# Substitutions in a nanobody against a TlpA family protein

The surface covered by this nanobody was made mostly of loops, with some helix and strand at its edges. An exposed tryptophan, a cysteine and neighbouring prolines formed a nonpolar patch, and the loops beside it offered backbone for hydrogen bonding. The target was a TlpA disulfide reductase family protein from Brachymonas denitrificans. Every structure and binding effect described here was predicted by computer, and none was measured.

Target sequence: MTSPRKNPAAAPTRRGWLGWAAAAAGLGAAGLAAWRFGAGPSVPQPPADWWSQRLAPPQGDGTVALSTFRGKPLVLNFWATWCPPCIRELPLLDAFYQQHRQNGLQMLGIAVDQPEAVTRFLRQRPLDFPVLLAGDAGMGLALPLGNNRNALPFSVLFNADGEALEHRLGEIDQNTLARWAGMVQLAKS

Starting nanobody: QVQLQESGGGLVQAGGSLRLSCAASGRIGSIYLMGWYRQAPGKERELVATINSDGNTYYADSVRGRFTIARDNAKNTVYLQMNSLNPEDTAVYYCNAYIMDTPGNEVLSYWGQGTQVTVSS

Backbone model:
Amino acid sequence: MTSPRKNPAAAPTRRGWLGWAAAAAGLGAAGLAAWRFGAGPSVPQPPADWWSQRLAPPQGDGTVALSTFRGKPLVLNFWATWCPPCIRELPLLDAFYQQHRQNGLQMLGIAVDQPEAVTRFLRQRPLDFPVLLAGDAGMGLALPLGNNRNALPFSVLFNADGEALEHRLGEIDQNTLARWAGMVQLAKS
Amino acid sequence: QVQLQESGGGLVQAGGSLRLSCAASGRIGSIYLMGWYRQAPGKERELVATINSDGNTYYADSVRGRFTIARDNAKNTVYLQMNSLNPEDTAVYYCNAYIMDTPGNEVLSYWGQGTQVTVSS
Repeated sequence: MTSPRKNPAAAPTRRGWLGWAAAAAGLGAAGLAAWRFGAGPSVPQPPADWWSQRLAPPQGDGTVALSTFRGKPLVLNFWATWCPPCIRELPLLDAFYQQHRQNGLQMLGIAVDQPEAVTRFLRQRPLDFPVLLAGDAGMGLALPLGNNRNALPFSVLFNADGEALEHRLGEIDQNTLARWAGMVQLAKS
Repeated sequence: QVQLQESGGGLVQAGGSLRLSCAASGRIGSIYLMGWYRQAPGKERELVATINSDGNTYYADSVRGRFTIARDNAKNTVYLQMNSLNPEDTAVYYCNAYIMDTPGNEVLSYWGQGTQVTVSS
């Protein structure tokens, strides 16, 4: 029962899926222990084929597979040029990337926007981290990562194995980024 | 609760015109982007047109020159004027809006339930 929709609306089965999470409440004791003893918060994991998706850069030919960003810690950020809180956080994200890229951090911006708008924006406000376009998938790329409200901005921290450790709905702050650096040990090398 | 209500769909002969409306209601802060998408039978949903809060517009190539998007900020309403319709324009048209709720840290996407447009030859 796979639906190949590229931009799925918030599925009516979200409450049923939350019911599954509640029905797994027998594992809630394990989740509580993980919370207290250093495992990050439990967040949805993308399906295996999520990483095989290919996105285009705002300029140039070809596409980039998302799996290119596995193997190292990754901060994934969904944004748009028309989204004011997205724009406000970009300097903080760019500074965080510059600080940690030599210690293995990868960062990827996925723009839910048109190529021309993104190209124009980046000419005026360059970023050091790569940006790819969501394209036809739109916010559907964020849904398996826990963005059930199609919110922007939306950021996800992955470890080197491609496991989602934590996500942030809405504008990210310095305290969250500092915690994320610790969770993937970026200061160690 | 934000709701988007489409109206203005229907049956029209090729070469005809229709005007779609979509009104946003409920607890509405700032609306940053409004637009129209469409989904024909057996096809994926595609972007038709958008208009941002500054009045800047975007149109898909398939509708450029025939469709016009406009918004009335006082009524929180977006319109799609569709001229020179052809059978390939037959689809369910969905209104979409990106709206910042108070307290202003995130922009949320909202969709209408869709309105059918059918263009007969």

Residues are numbered sequentially along each chain, without an antibody numbering scheme. At the start, the binder's CDR3 made most of the contacts, CDR1 lay against target W82 and P84, and CDR2 reached target Q114. Each mutant was made from, and compared with, the best design so far, called the reference.

## S109→L

Binder S109, in CDR3, only grazed target R149 and N150. What S109→L did, in the prediction, was boost binding, and this mutant became the reference.

Leucine packed against target M139 and N150, and its backbone formed a hydrogen bond with that of N150. The larger, nonpolar side chain probably filled space that serine had left open, which may also have settled the main chain into a bonding position.

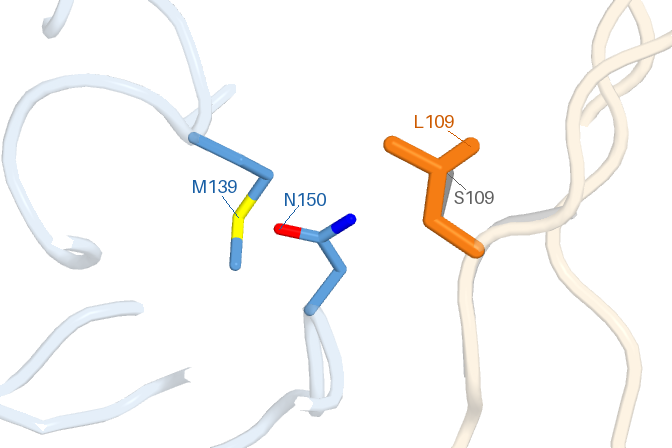
S109→L beside target M139 and N150, with the old side chain in gray, the new one in orange and target residues in blue. These views use one predicted model apiece and draw its polar contacts as dashes; only those that persist from model to model count as bonds in the text.

## V107→T

Binder V107, in CDR3, rested on target P85 and made a backbone hydrogen bond with target L152. The short version for V107→T was that binding would likely be far worse, so valine stayed.

Threonine kept the hydrogen bond but lost the packing on P85, and binder N105 lost its contact with target G170. Threonine has nearly the shape of valine, with a hydroxyl replacing a methyl, so the likely cost was a polar group in a nonpolar spot.

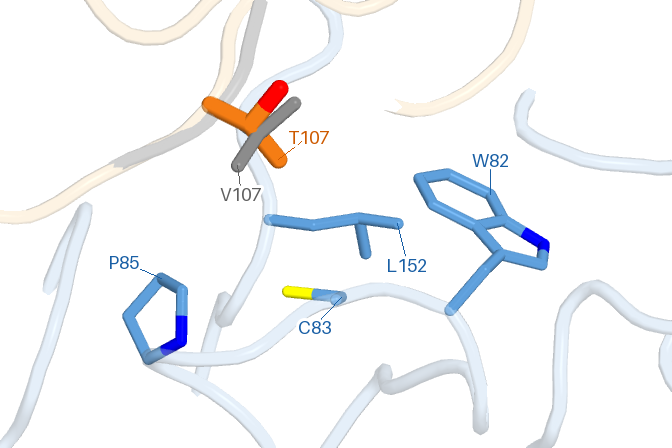
V107→T among target W82, C83, P85 and L152.

## S30→I

Binder S30, in CDR1, had no steady contact with the target. The binder with S30→I was predicted to bind less avidly than the reference and was set aside.

Isoleucine made no steady contact either. Elsewhere, binder E106 gained packing on target A151 while binder N105 lost it on G170, but these shifts did not clearly explain the result.

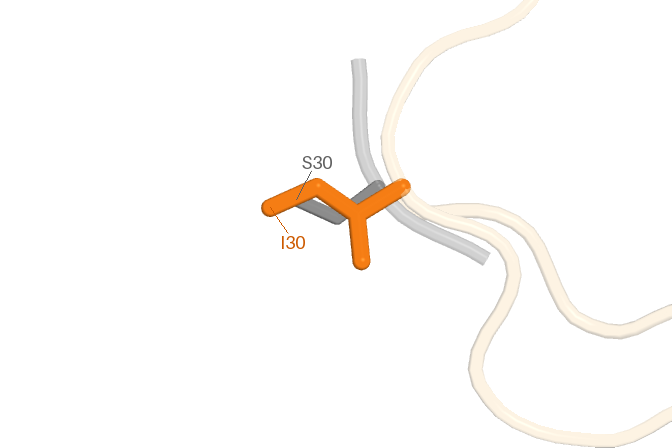
S30→I, with no target residue near enough to be drawn.

## L109→F

Binder L109 packed on target M139 and N150 and was hydrogen-bonded to the N150 backbone. The L109→F variant was one to drop, with much weaker predicted binding.

The mutant could not be placed reliably on the target, so its contacts were unknown. A flat, rigid ring may have been unable to fit where leucine did.

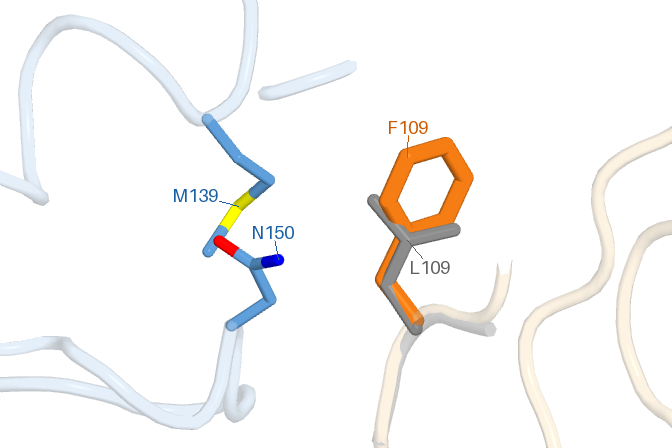
L109→F near target M139 and N150, with the mutant overlaid on the earlier design's pose.

## L109→I

This substitution replaced the same leucine, lying against target M139 and N150, with its isomer. Applied to this binder, L109→I yielded a far looser binder in the model, and leucine was retained.

Again there was no trustworthy pose. Isoleucine matches leucine in size and greasiness but branches closer to the backbone, which suggested that the position was sensitive to shape.

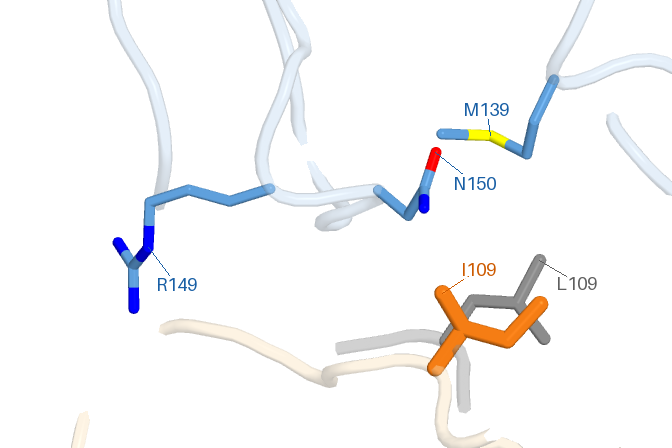
L109→I with target M139, R149 and N150.

## N52→D

Binder N52, in CDR2, made no lasting contact with the target. What N52→D did, basically, was leave predicted binding as it was, and the reference stood.

Aspartate just brushed target W82. It is about the size of asparagine, and its added charge found no partner on the target, which may be why little changed.

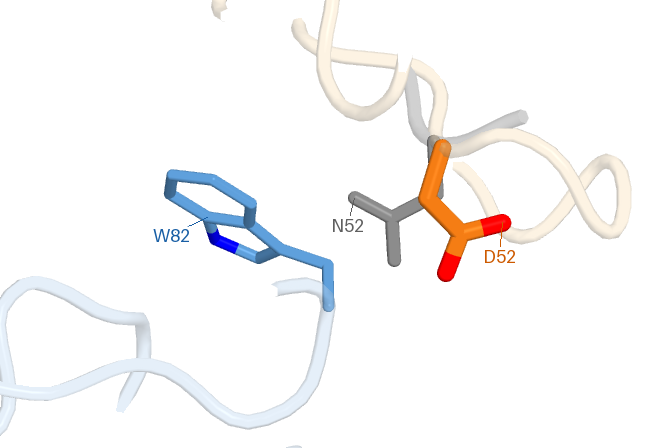
N52→D next to target W82.

## L109→Y

Tyrosine took the place of binder L109, with its packing on target M139 and N150 and its backbone bond to N150. The short version for L109→Y was a large predicted loss of binding, and it was discarded.

No dependable binding pose emerged. Taken with serine, phenylalanine and isoleucine, the result suggested a site that rewarded nonpolar bulk only in leucine's particular shape.

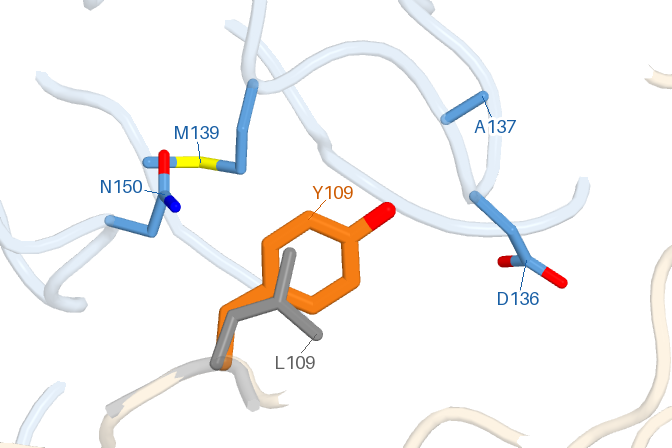
L109→Y with target D136, A137, M139 and N150.

## V107→K

Binder V107 still sat on target P85, its backbone paired with target L152. The binder with V107→K was expected to bind far less avidly than the reference and went no further.

The model could not settle on a pose. A long, charged side chain would be costly to bury in this nonpolar spot, a reading consistent with the threonine mutant.

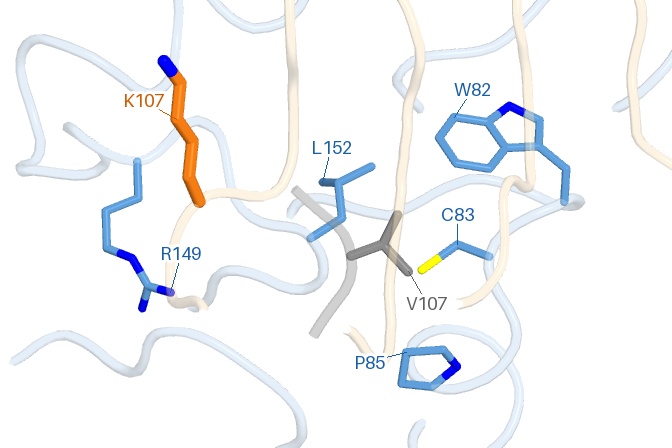
V107→K overlaid on the earlier design's pose, near target W82, C83, P85, R149 and L152.

## N52→T

Binder N52 remained without a steady partner on the target. The N52→T variant was a keeper, predicted to bind better, and it became the reference, carrying L109 with it.

Threonine touched target W82 only lightly, as aspartate had, so the contacts did not account for the gain. Its branched side chain may have steadied the strand leading into the CDR2 loop.

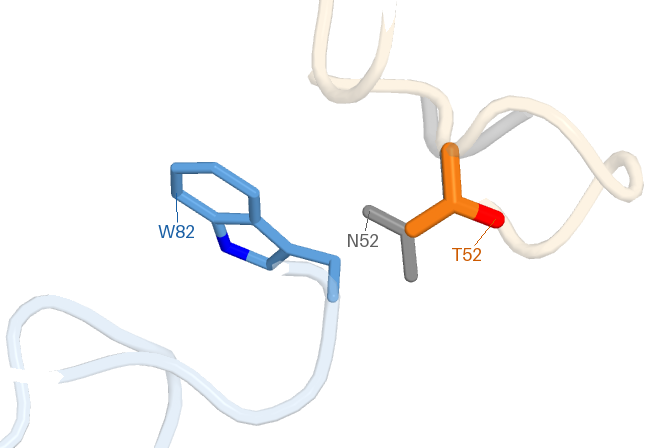
N52→T next to target W82.

## E106→V

In this reference, binder E106 in CDR3 skimmed target P85, R149, A151, L152, P153, L169 and G170. E106→V yielded a binder predicted to be about equivalent, so glutamate stayed.

Valine packed on target A151 and G170, while neighbouring binder N105 lost its packing on G170 and E171. The gains and losses may have cancelled. Valine also could not form the salt bridge to target R149 seen in the starting design.

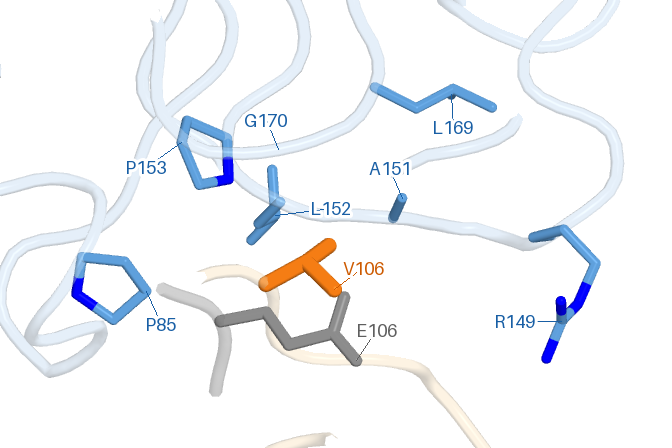
E106→V amid target P85, R149, A151, L152, P153, L169 and G170.

## Y32→P

Binder Y32, in CDR1, lay against target W82 and P84. What Y32→P did was strengthen predicted binding, and it joined L109 and T52 in a new reference.

Proline kept both contacts, and further changes appeared in CDR3. Binder M100 gained packing on target P84 and binder V107 on W82 and L152, although binder N105 lost its contact with G170. The compact ring may have stiffened CDR1 and let CDR3 sit closer to the nonpolar patch.

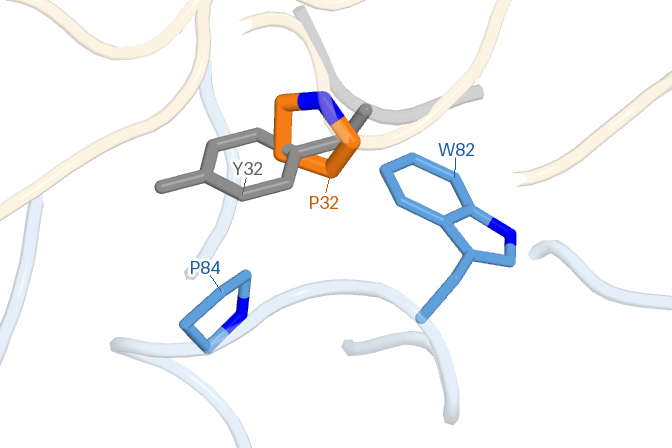
Y32→P against target W82 and P84.

## N105→D

Binder N105, in CDR3, made a backbone hydrogen bond with target E171. The short version for N105→D was likely no change in binding, and it was not carried forward.

Aspartate kept that bond, packed on E171 and formed a salt bridge with target R168. Surface salt bridges often gain little because both charges must shed water, and the nearby negative charge of E171 may have offset any benefit.

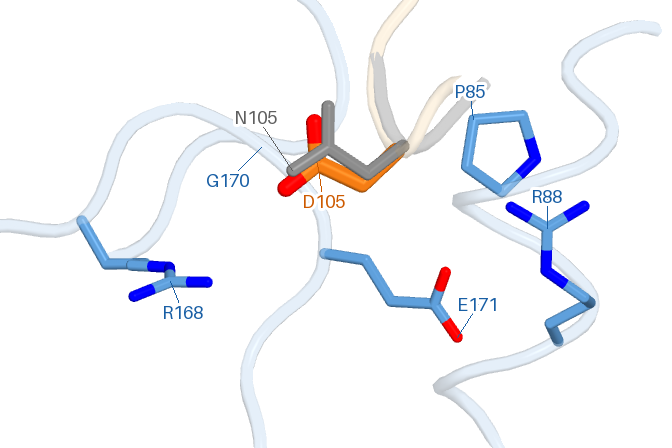
N105→D with target P85, R88, R168, G170 and E171.

## L33→K

Binder L33, in CDR1, packed on target W82. The binder with L33→K was predicted to bind about as avidly as the reference, which was kept.

Lysine still packed on W82 and added a salt bridge to target D136, while binder T52 also came to rest on W82. Lysine's hydrocarbon stem could apparently stand in for leucine, but the new charge pair may only have repaid the cost of restraining a flexible side chain.

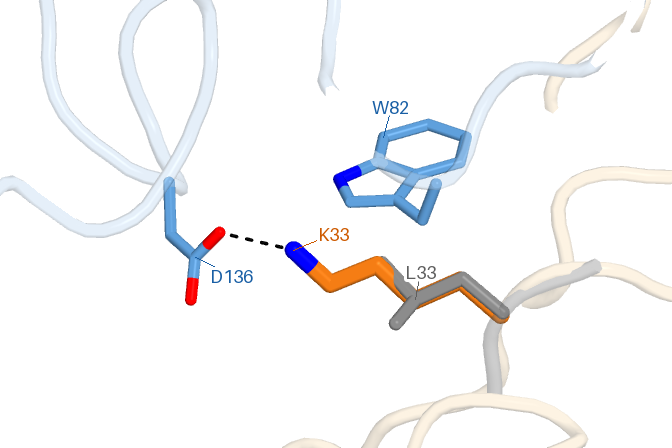
L33→K with target W82 and D136.

## V107→I

Binder V107 now packed on target W82, C83, P85 and L152, and kept its backbone bond to L152. The V107→I variant was one to drop, as its modelled binding was far worse.

Isoleucine held the hydrogen bond and most of the packing, but it no longer packed on L152, and binder M100 lost its contact with target P84. The extra carbon probably overfilled a snug site. With the threonine and lysine mutants, this pointed to a need for both small size and nonpolar character.

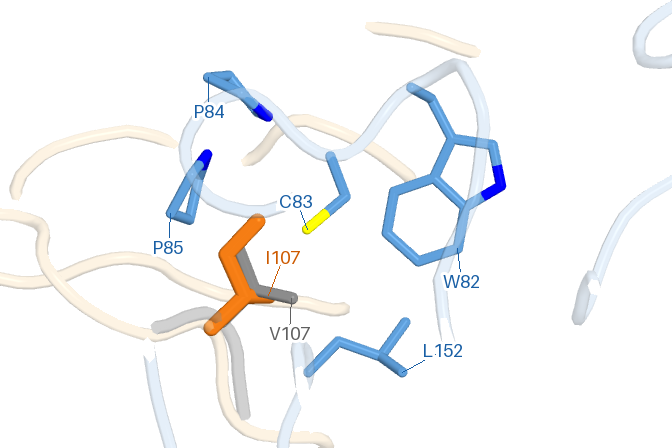
V107→I among target W82, C83, P84, P85 and L152.

## Y58→F

Binder Y58, in CDR2, packed on target Q114. Y58→F yielded a binder computed to be on a par with the reference, and tyrosine stayed.

Phenylalanine made the same contact, suggesting that the ring did the work and the hydroxyl added little.

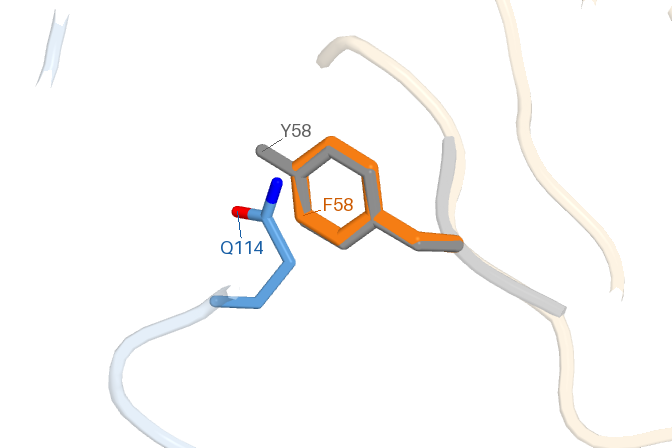
Y58→F beside target Q114.

## The final design

The best design carried Y32→P/N52→T/S109→L. It was predicted to bind far better than the starting nanobody, and its interface was modelled with confidence.

Final nanobody: QVQLQESGGGLVQAGGSLRLSCAASGRIGSIPLMGWYRQAPGKERELVATITSDGNTYYADSVRGRFTIARDNAKNTVYLQMNSLNPEDTAVYYCNAYIMDTPGNEVLLYWGQGTQVTVSS

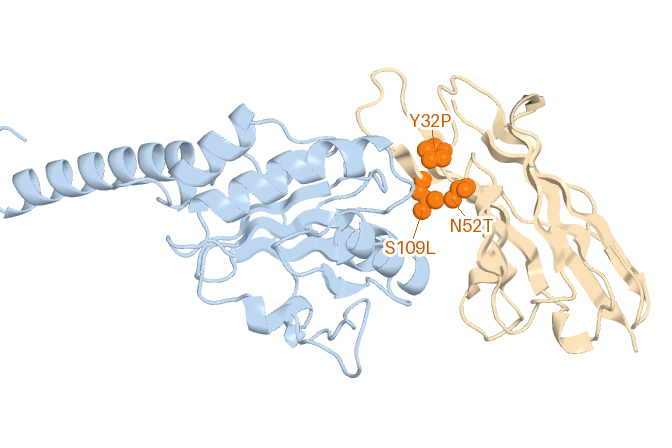
The whole final complex, with the target in pale blue, the binder in pale orange and the side chains that differ from the start as orange spheres.

## What this target wants from a binder

The predictions favored close nonpolar packing on target W82, C83, P84 and P85, supplied by binder P32, L33, Y98, M100 and V107. Alongside it, the CDR3 backbone at 105, 107 and 109 paired with the backbone of target E171, L152 and N150.

Two CDR3 positions were especially demanding. The models preferred valine at 107, where polar, charged or slightly larger replacements were very costly, and leucine at 109, where aromatic rings and isoleucine were best avoided. They also favored proline over tyrosine at 32, threonine at 52 and serine over isoleucine at 30, although direct contacts did not explain the last two.

Binder positions 33, 58, 105 and 106 each tolerated the substitution tried, but new salt bridges to target D136 or R168 brought no predicted gain. Overall, the predictions favored preserving the backbone pairing and matching side-chain shape closely to the surface, rather than simply adding bulk or charge.